A nanobody against DNA polymerase IV

Our target is DNA polymerase IV from Gammaproteobacteria, an enzyme that copies past damaged DNA. The sequence we use may be just one domain of it: MSVTLAEDIHEWSDCEAIIEHLYPELERRLAIVKPDLLIARQGVKLKFNDFQQTTQEHVWPQLNKEDLITTARKTWNERRGERGVRLVGLHVTLLDPQLERQLVLGL

The binder is a nanobody with three binding loops, CDR1 to CDR3, and it starts as: QVQLVETGGGLVQPGGSLRLSCTASGFTFSGYSMTWYRQAPGKQRELVAVIISDGGFTNYTDSVRGRFTISRDNTKNMVYLQMNSLKPEDTAVYYCNVLFSSSWGQGTQVTVSS

Here is the predicted structure of the unmutated complex.
């Protein structure tokens, strides 16, 4: 899930505030979908004012705000290149544990 | 080390009430959505309720909606399940957990019988 901004942001504190607003909405959507699913990956997306974007995800077994903020801070510091940010997004990849239990038993 | 300890189970008559508590430790509780599950004898564990990290949204399985209330106190690292109008089919071991976790505690037994 993501938000396109009316004005580009240039400060980490603004990016962090947007993530703080998005996270409860992400939680709400996941609590409706199918709560017995597993999280395989979670991450963040930034879209810059030159229309390029970056997505940073990693394996994390539970939805966690602190991890998403840490990931976003790292992306902000390492990939932004002083550009304005036009979109901030949170991403989750889900797995069905019944299908994954069958596959994982082979591992 | 993540620990979740369920308490408050017991024997009650149909129509009665119980309040379950879950004490959490070993992680930043306020950042996680929390759940209650239950498992009746011979059945698979099923979701009962979910509450998001700030308490602003809850959801329930249909069979308990309107009778059970999940709540949390992030200052005490606690999750609660208020169970009203209990029925024999609510008899189960109840577990609290972090949403999407596959690690389960001991649970607390709820028995509804006349």

The site spans two stretches of the target. One runs from a helix bearing Tyr23, Glu27, Arg28, Ala31 and Ile32 into a loop around Pro35, and the other runs from Gln62 to Glu66. Numbering is sequential along each chain, not by an antibody scheme. All structures and effects here come from a prediction model, and real binding may differ. Each round mutates the best nanobody so far, which we call the parent.

We begin with F57Y in CDR2 and N59D beside it, and the variant's predicted binding underperforms the parent's. Phe57 rests against the target's Arg28, Ala31 and Ile32, while Asn59 grazes the latter two. The variant has no reliable placement. A new hydroxyl and a charge may suit this largely nonpolar patch poorly, but we cannot separate them.

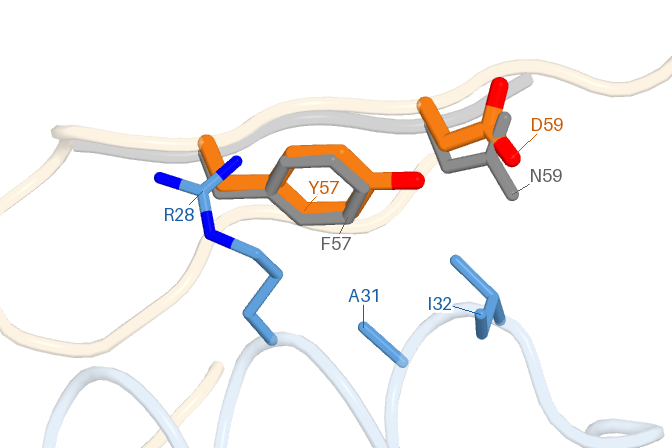
F57Y and N59D near the target's Arg28, Ala31 and Ile32, with old side chains gray, new ones orange and target residues blue. Throughout, dashed lines are the polar contacts of just the one model drawn; the text counts only contacts that most of the models share.

For S33G in CDR1 with S53Y in CDR2, the model expects binding to hold about level. Both serines hydrogen-bond to the target's Glu27. The replacements keep backbone bonds to it, and Tyr53 adds contact with the target's Tyr23, Pro24 and Lys65. New packing may offset the lost side-chain bonds. The parent stays.

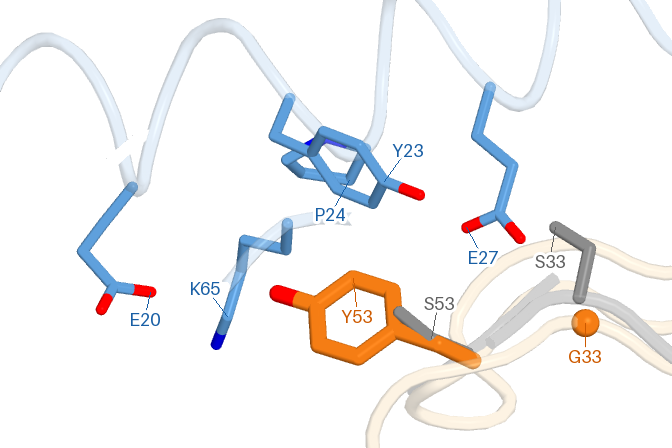
S33G and S53Y with the target's Tyr23, Pro24, Glu27 and Lys65.

With Y32L in CDR1 and F100I in CDR3, the complex is predicted to be less tight. Tyr32 hydrogen-bonds to the target's Asn64, and Phe100 nestles among the target's Leu30, Pro35, Leu37 and Ile39. With both rings gone, the model cannot settle on an arrangement, and either change could be responsible.

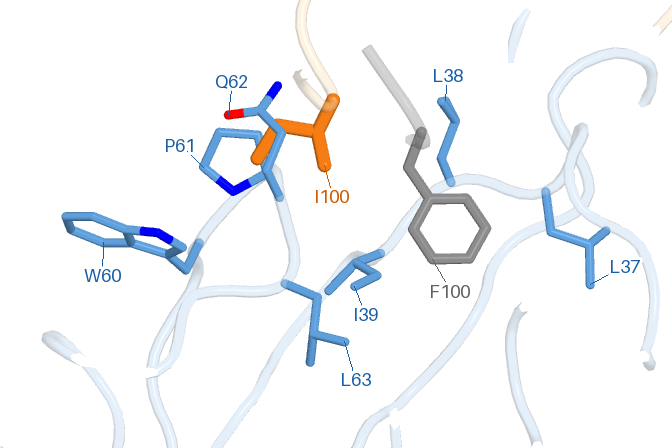
F100I, overlaid on the parent's pose, near the target's Leu37, Ile39 and Gln62.

Against the parent, the variant with G31N in CDR1 and F100Y wins on predicted affinity. Asn31 keeps the glycine's backbone bond to the target's Tyr23, while its side chain reaches the target's Lys65 and hydrogen-bonds to Glu66. Tyr100 keeps the ring's hydrophobic neighbors, adds the target's Leu94, and bonds to the backbone of Leu30. Both plausibly help by adding polar contacts while preserving old ones, and both go into the new parent.

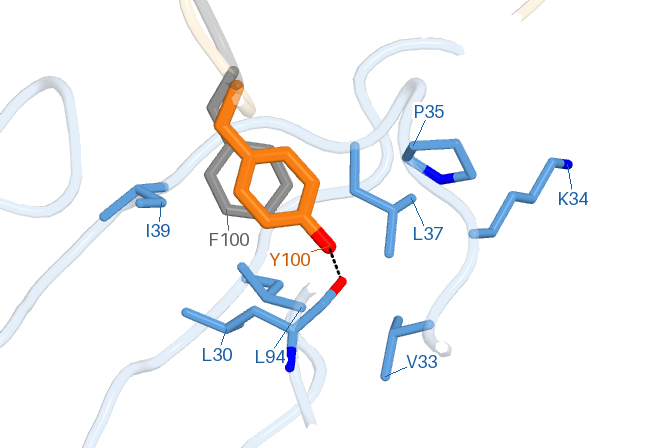
F100Y among the target's Leu30, Pro35, Leu37, Ile39 and Leu94.

The mutant with F57R and, in CDR3, S101R should bind far less avidly. Ser101 only brushes the target's Gln62, but Phe57 lies against the target's Arg28, where another positive charge could be repelled. That remains a guess, since we have two changes and no dependable structure.

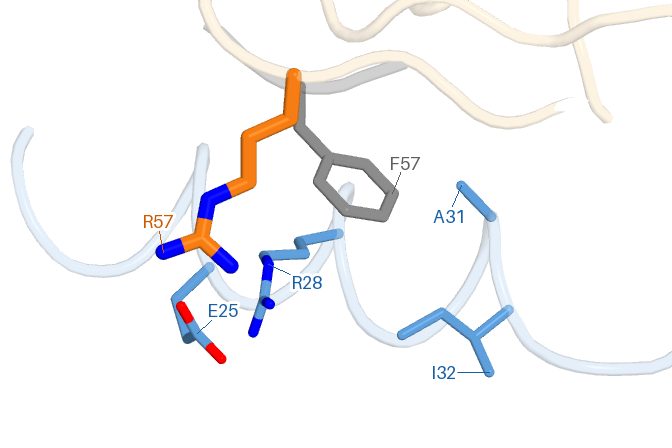
F57R, overlaid on the parent's pose, beside the target's Arg28, Ala31 and Ile32.

Next is L99Y in CDR3, whose predicted binding falls far short of the parent's. Leu99 leans on the target's Leu30, and the tyrosine variant finds no convincing fit. Perhaps this parent cannot accommodate the larger ring in its current arrangement.

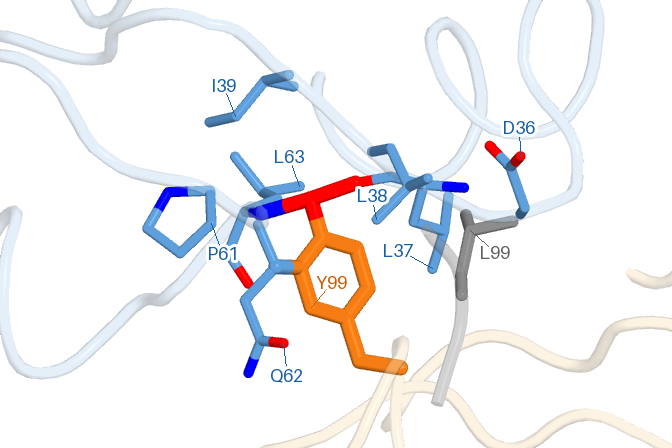
L99Y near the target's Leu37, Ile39 and Gln62.

For F57I, the model expects binding to fall sharply, and it can no longer place the nanobody with confidence. Isoleucine is hydrophobic too, so that property alone seems insufficient. The flat ring probably covers the target's Arg28, Ala31 and Ile32 as a branched chain cannot.

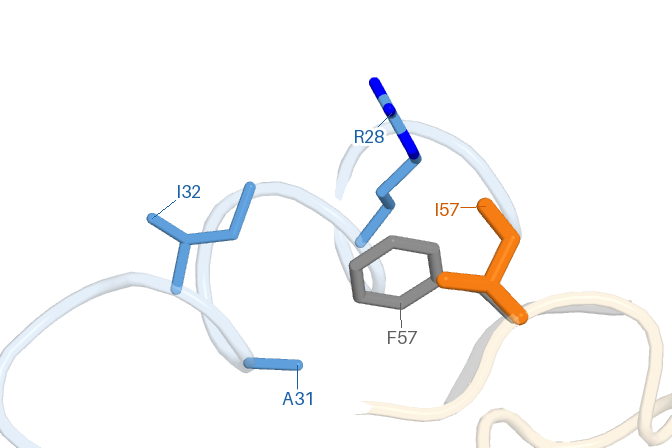
F57I, overlaid on the parent's pose, with the target's Arg28, Ala31 and Ile32.

With Y32L on its own, the modelled complex is much less tight. In this parent Tyr32 hydrogen-bonds to the target's Asn64 and Glu66. The variant's position is uncertain, but a purely nonpolar side chain may be a poor match for these polar surroundings.

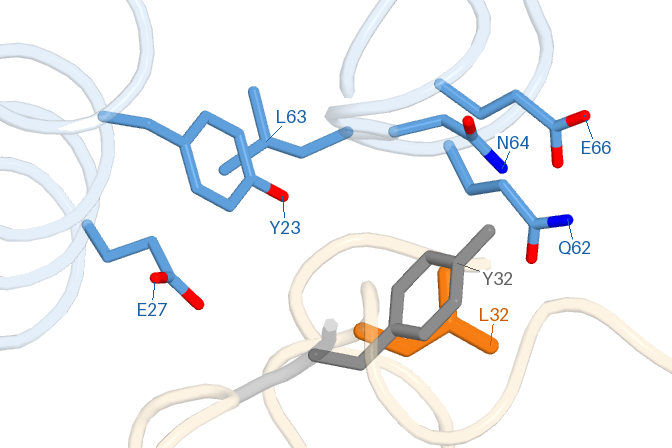
Y32L near the target's Glu27, Asn64 and Glu66.

The variant with I52S in CDR2 and Y100R loses heavily on predicted affinity and has no trustworthy pose. Ile52 covers the target's Pro24 and Glu27, and serine offers much less surface. Arginine, meanwhile, brings a charge to the hydrophobic spot Tyr100 fills. Either could be costly.

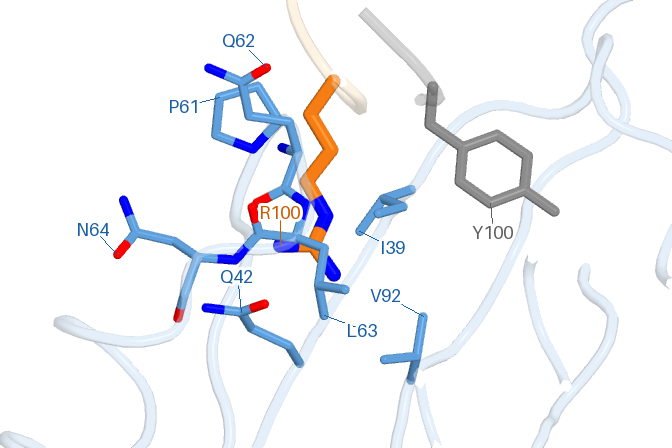
Y100R, overlaid on the parent's pose, near the target's Ile39, Gln62 and Leu63.

The Y32H and Y100G mutant should bind much less avidly. Histidine alters the group that bonds to the target's Asn64 and Glu66, and glycine removes the whole ring from beside the target's Leu30 and Ile39. An emptied hollow is a plausible cause, though no firm structure confirms it.

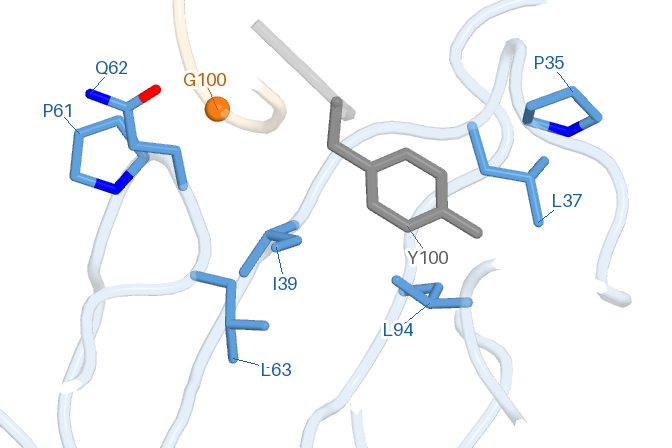
Y100G, overlaid on the parent's pose, near the target's Pro35, Leu37 and Ile39.

Y32T with S33Y greatly underperforms the parent in predicted binding, and its placement is unresolved. Threonine replaces the tyrosine that reaches the target's Asn64. Ser33 bonds to the target's Glu27 through both backbone and side chain, so a bulky ring there may crowd the helix.

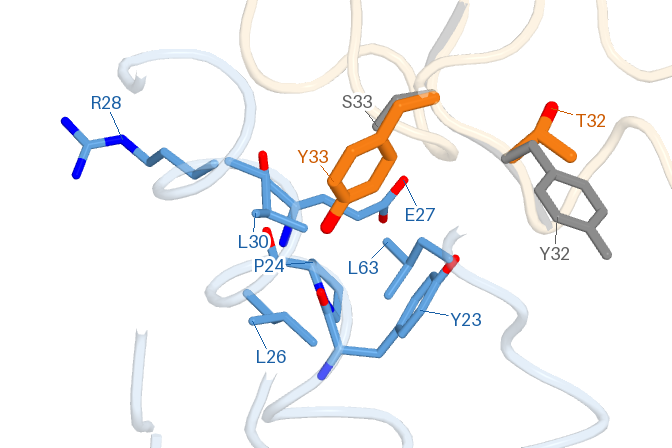
Y32T and S33Y, overlaid on the parent's pose, near the target's Tyr23, Glu27 and Leu30.

For I52V with Y100I, the model expects a steep drop in binding and offers no clear pose. Valine trims the side chain lying over the target's Pro24 and Glu27. Isoleucine at 100 stays hydrophobic but lacks the ring and its hydroxyl bond to the target's Leu30 backbone. Shape may matter at either position.

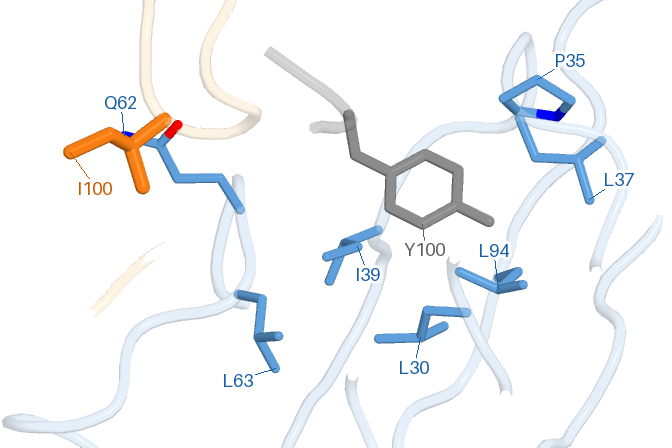
Y100I, overlaid on the parent's pose, among the target's Leu30, Leu37 and Ile39.

With D54A in CDR2 and S101N, the complex is predicted to be far weaker, with no settled geometry. Asp54 and Ser101 only skim the target's Pro24 and Gln62, respectively, so the contacts do not explain this result.

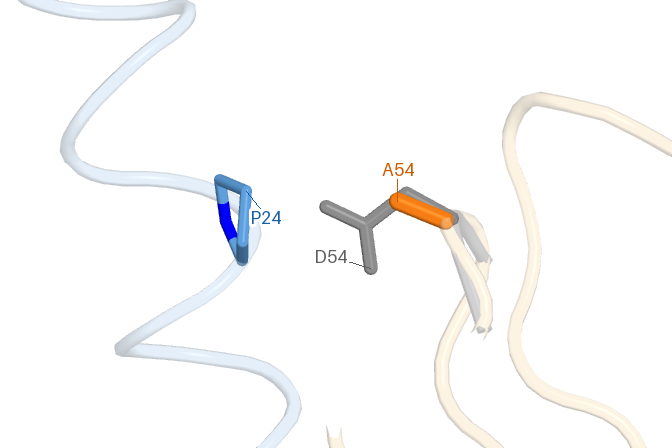
D54A, overlaid on the parent's pose, beside the target's Pro24.

Against the parent, Y32N wins on predicted affinity. The tyrosine's bonds to the target's Asn64 and Glu66 disappear, and Asn32 comes only lightly against the target's Glu27 and Leu63. So those bonds are dispensable, though the contacts do not tell us why asparagine helps. We carry it forward.

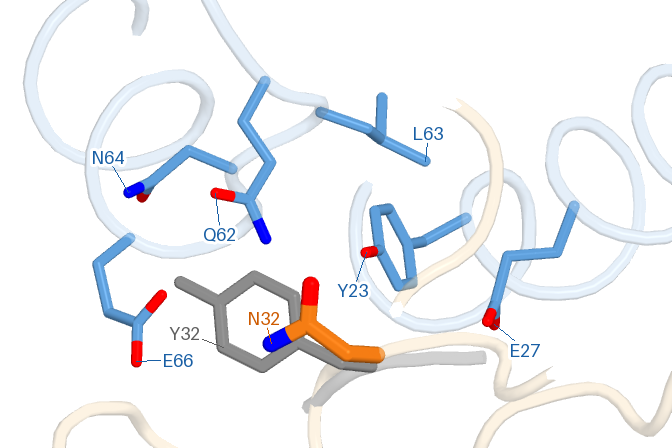
Y32N with the target's Glu27, Leu63, Asn64 and Glu66.

The N31D and Y100R mutant should bind far less avidly than this new parent. Asn31 hydrogen-bonds to the target's Glu66, which an aspartate might repel, and arginine again replaces the ring beside the target's Leu30, Leu37 and Ile39. The pose is too uncertain to apportion blame.

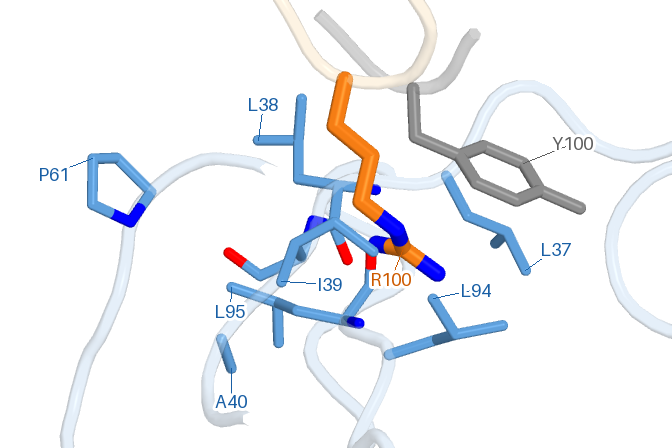
Y100R, overlaid on the parent's pose, near the target's Leu37, Ile39 and Leu94.

G56S in CDR2 with L99Y far outperforms the parent in predicted binding, and the nanobody shifts on the target. Gly56 was just within reach of the target's Arg28, while Ser56 has no steady partner. Position 99 leaves the target's Leu30 and sits loosely by Gln62 and Asn64. Asn31 gives up its bond to the target's Tyr23, as the binder's Leu47 and Val50 settle on the target's Pro35, with Leu47 also reaching Asp36.

The gain seems to come from this repositioning. L99Y fared badly when the binder had Tyr32 and Gly56, so its effect apparently depends on one or both of those positions. Both mutations join the parent.

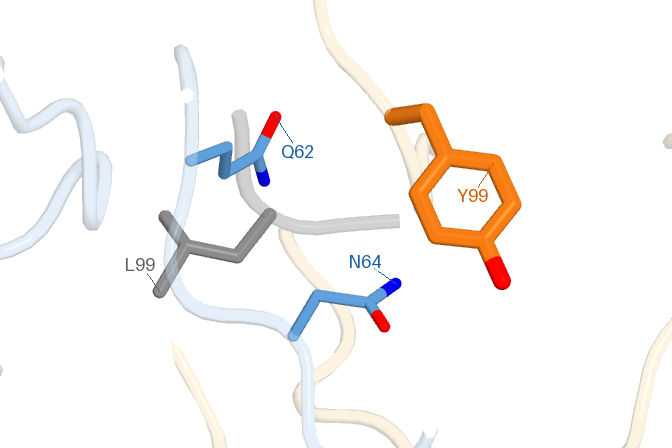
L99Y near the target's Gln62 and Asn64, with the old binder laid onto the new pose.

For V50I and D54I, both in CDR2, the model expects binding to fall steeply and yields no credible complex. Val50 sits against the target's Pro35, where a larger side chain may not fit. Asp54 has little contact with the target's Pro24, though this is the second weakened variant to lack it.

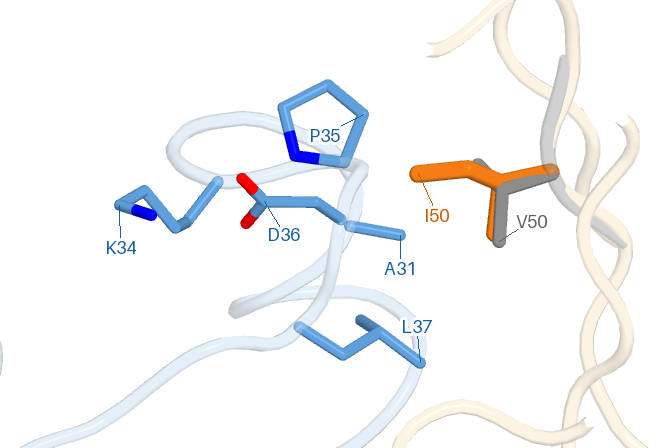
V50I, overlaid on the parent's pose, near the target's Ala31, Pro35 and Asp36.

With the reversal Y99L, the modelled complex is far less tight. The pose moves again: Leu99 returns to the target's Leu30 and Asn31 regains the target's Tyr23, but Asn31 loses its bond to the target's Lys65 and Leu47 leaves the target's Asp36. Ser56 is still present, so Tyr99 matters here, probably by favoring the shifted pose. We keep the tyrosine.

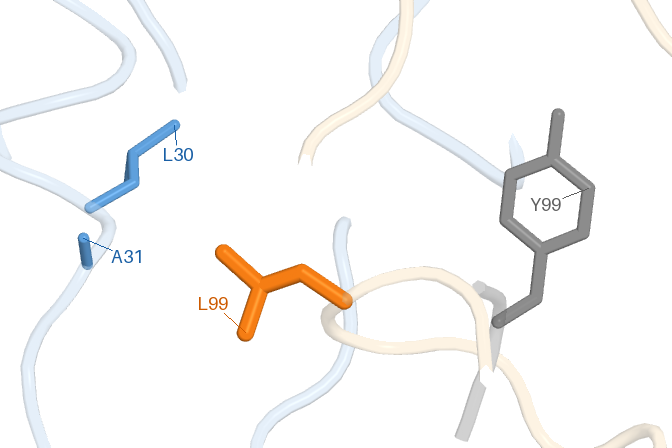
Y99L near the target's Leu30 and Ala31, with the old binder laid onto the new pose.

N31D with Y99L loses heavily on predicted affinity. Asn31 hydrogen-bonds to the target's Lys65 and Glu66, whereas Asp31 forms a salt bridge with the lysine but sits close to the like-charged glutamate. Leu99 again meets the target's Leu30, and the pose shifts. Y99L alone already does great harm, so we can say only that aspartate does not rescue it.

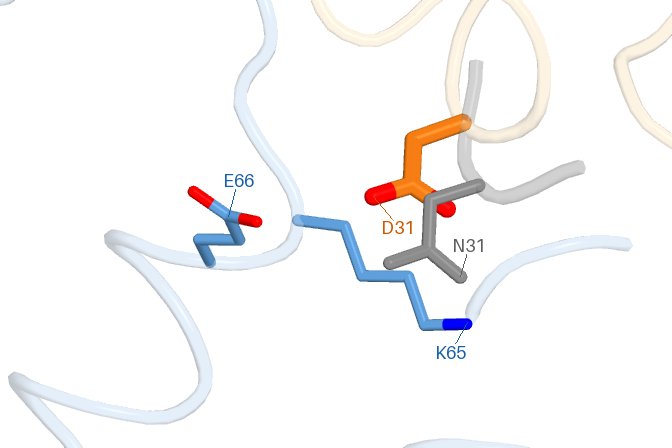
N31D beside the target's Lys65 and Glu66.

The best design therefore carries G31N, Y32N, G56S, L99Y and F100Y. It is predicted to bind far better than the starting nanobody, with a confidently modelled interface: QVQLVETGGGLVQPGGSLRLSCTASGFTFSNNSMTWYRQAPGKQRELVAVIISDGSFTNYTDSVRGRFTISRDNTKNMVYLQMNSLKPEDTAVYYCNVYYSSSWGQGTQVTVSS

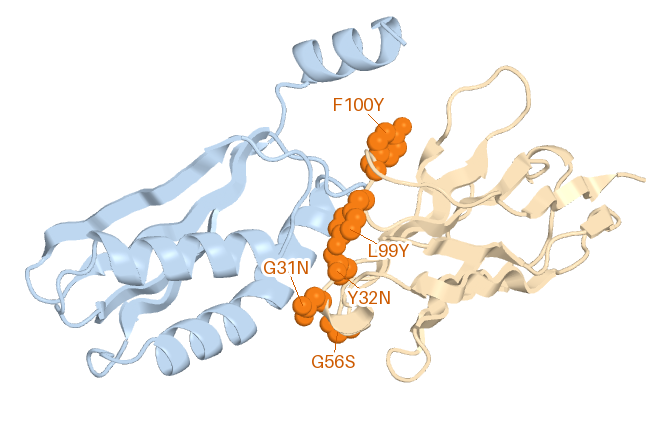
The whole final complex, with the target pale blue, the binder pale orange and side chains that differ from the start as orange spheres.

So what does this target want? Along its helix, the predictions favor small hydrogen-bonding residues, Ser33 and Ser53, facing its Glu27, although Gly33 with Tyr53 does about as well in the starting design. They favor hydrophobic cover from Ile52 over the target's Glu27 and Arg28, and from Phe57 over its Arg28, Ala31 and Ile32, with Asn59 bonding to the Ala31 backbone. Leu47 and Val50 supply nonpolar contact at the target's Pro35.

At the other stretch, they favor neutral, polar Asn31 against the target's oppositely charged Lys65 and Glu66, with asparagine at 32 as well. In CDR3, Val98 and Tyr100 make backbone bonds to the target's Gln62, and Tyr100 ends up against its Leu38. Tyr99 is favored alongside Asn32 and Ser56, despite its light contact.

The predictions argue against isoleucine at 57 and leucine at 32. They also disfavor losing the ring at 100, shrinking Ile52, enlarging Val50 and replacing Asp54 or Ser101, though we see those changes only in pairs. And as position 99 shows, a mutation that is disfavored in one parent can be favored in another.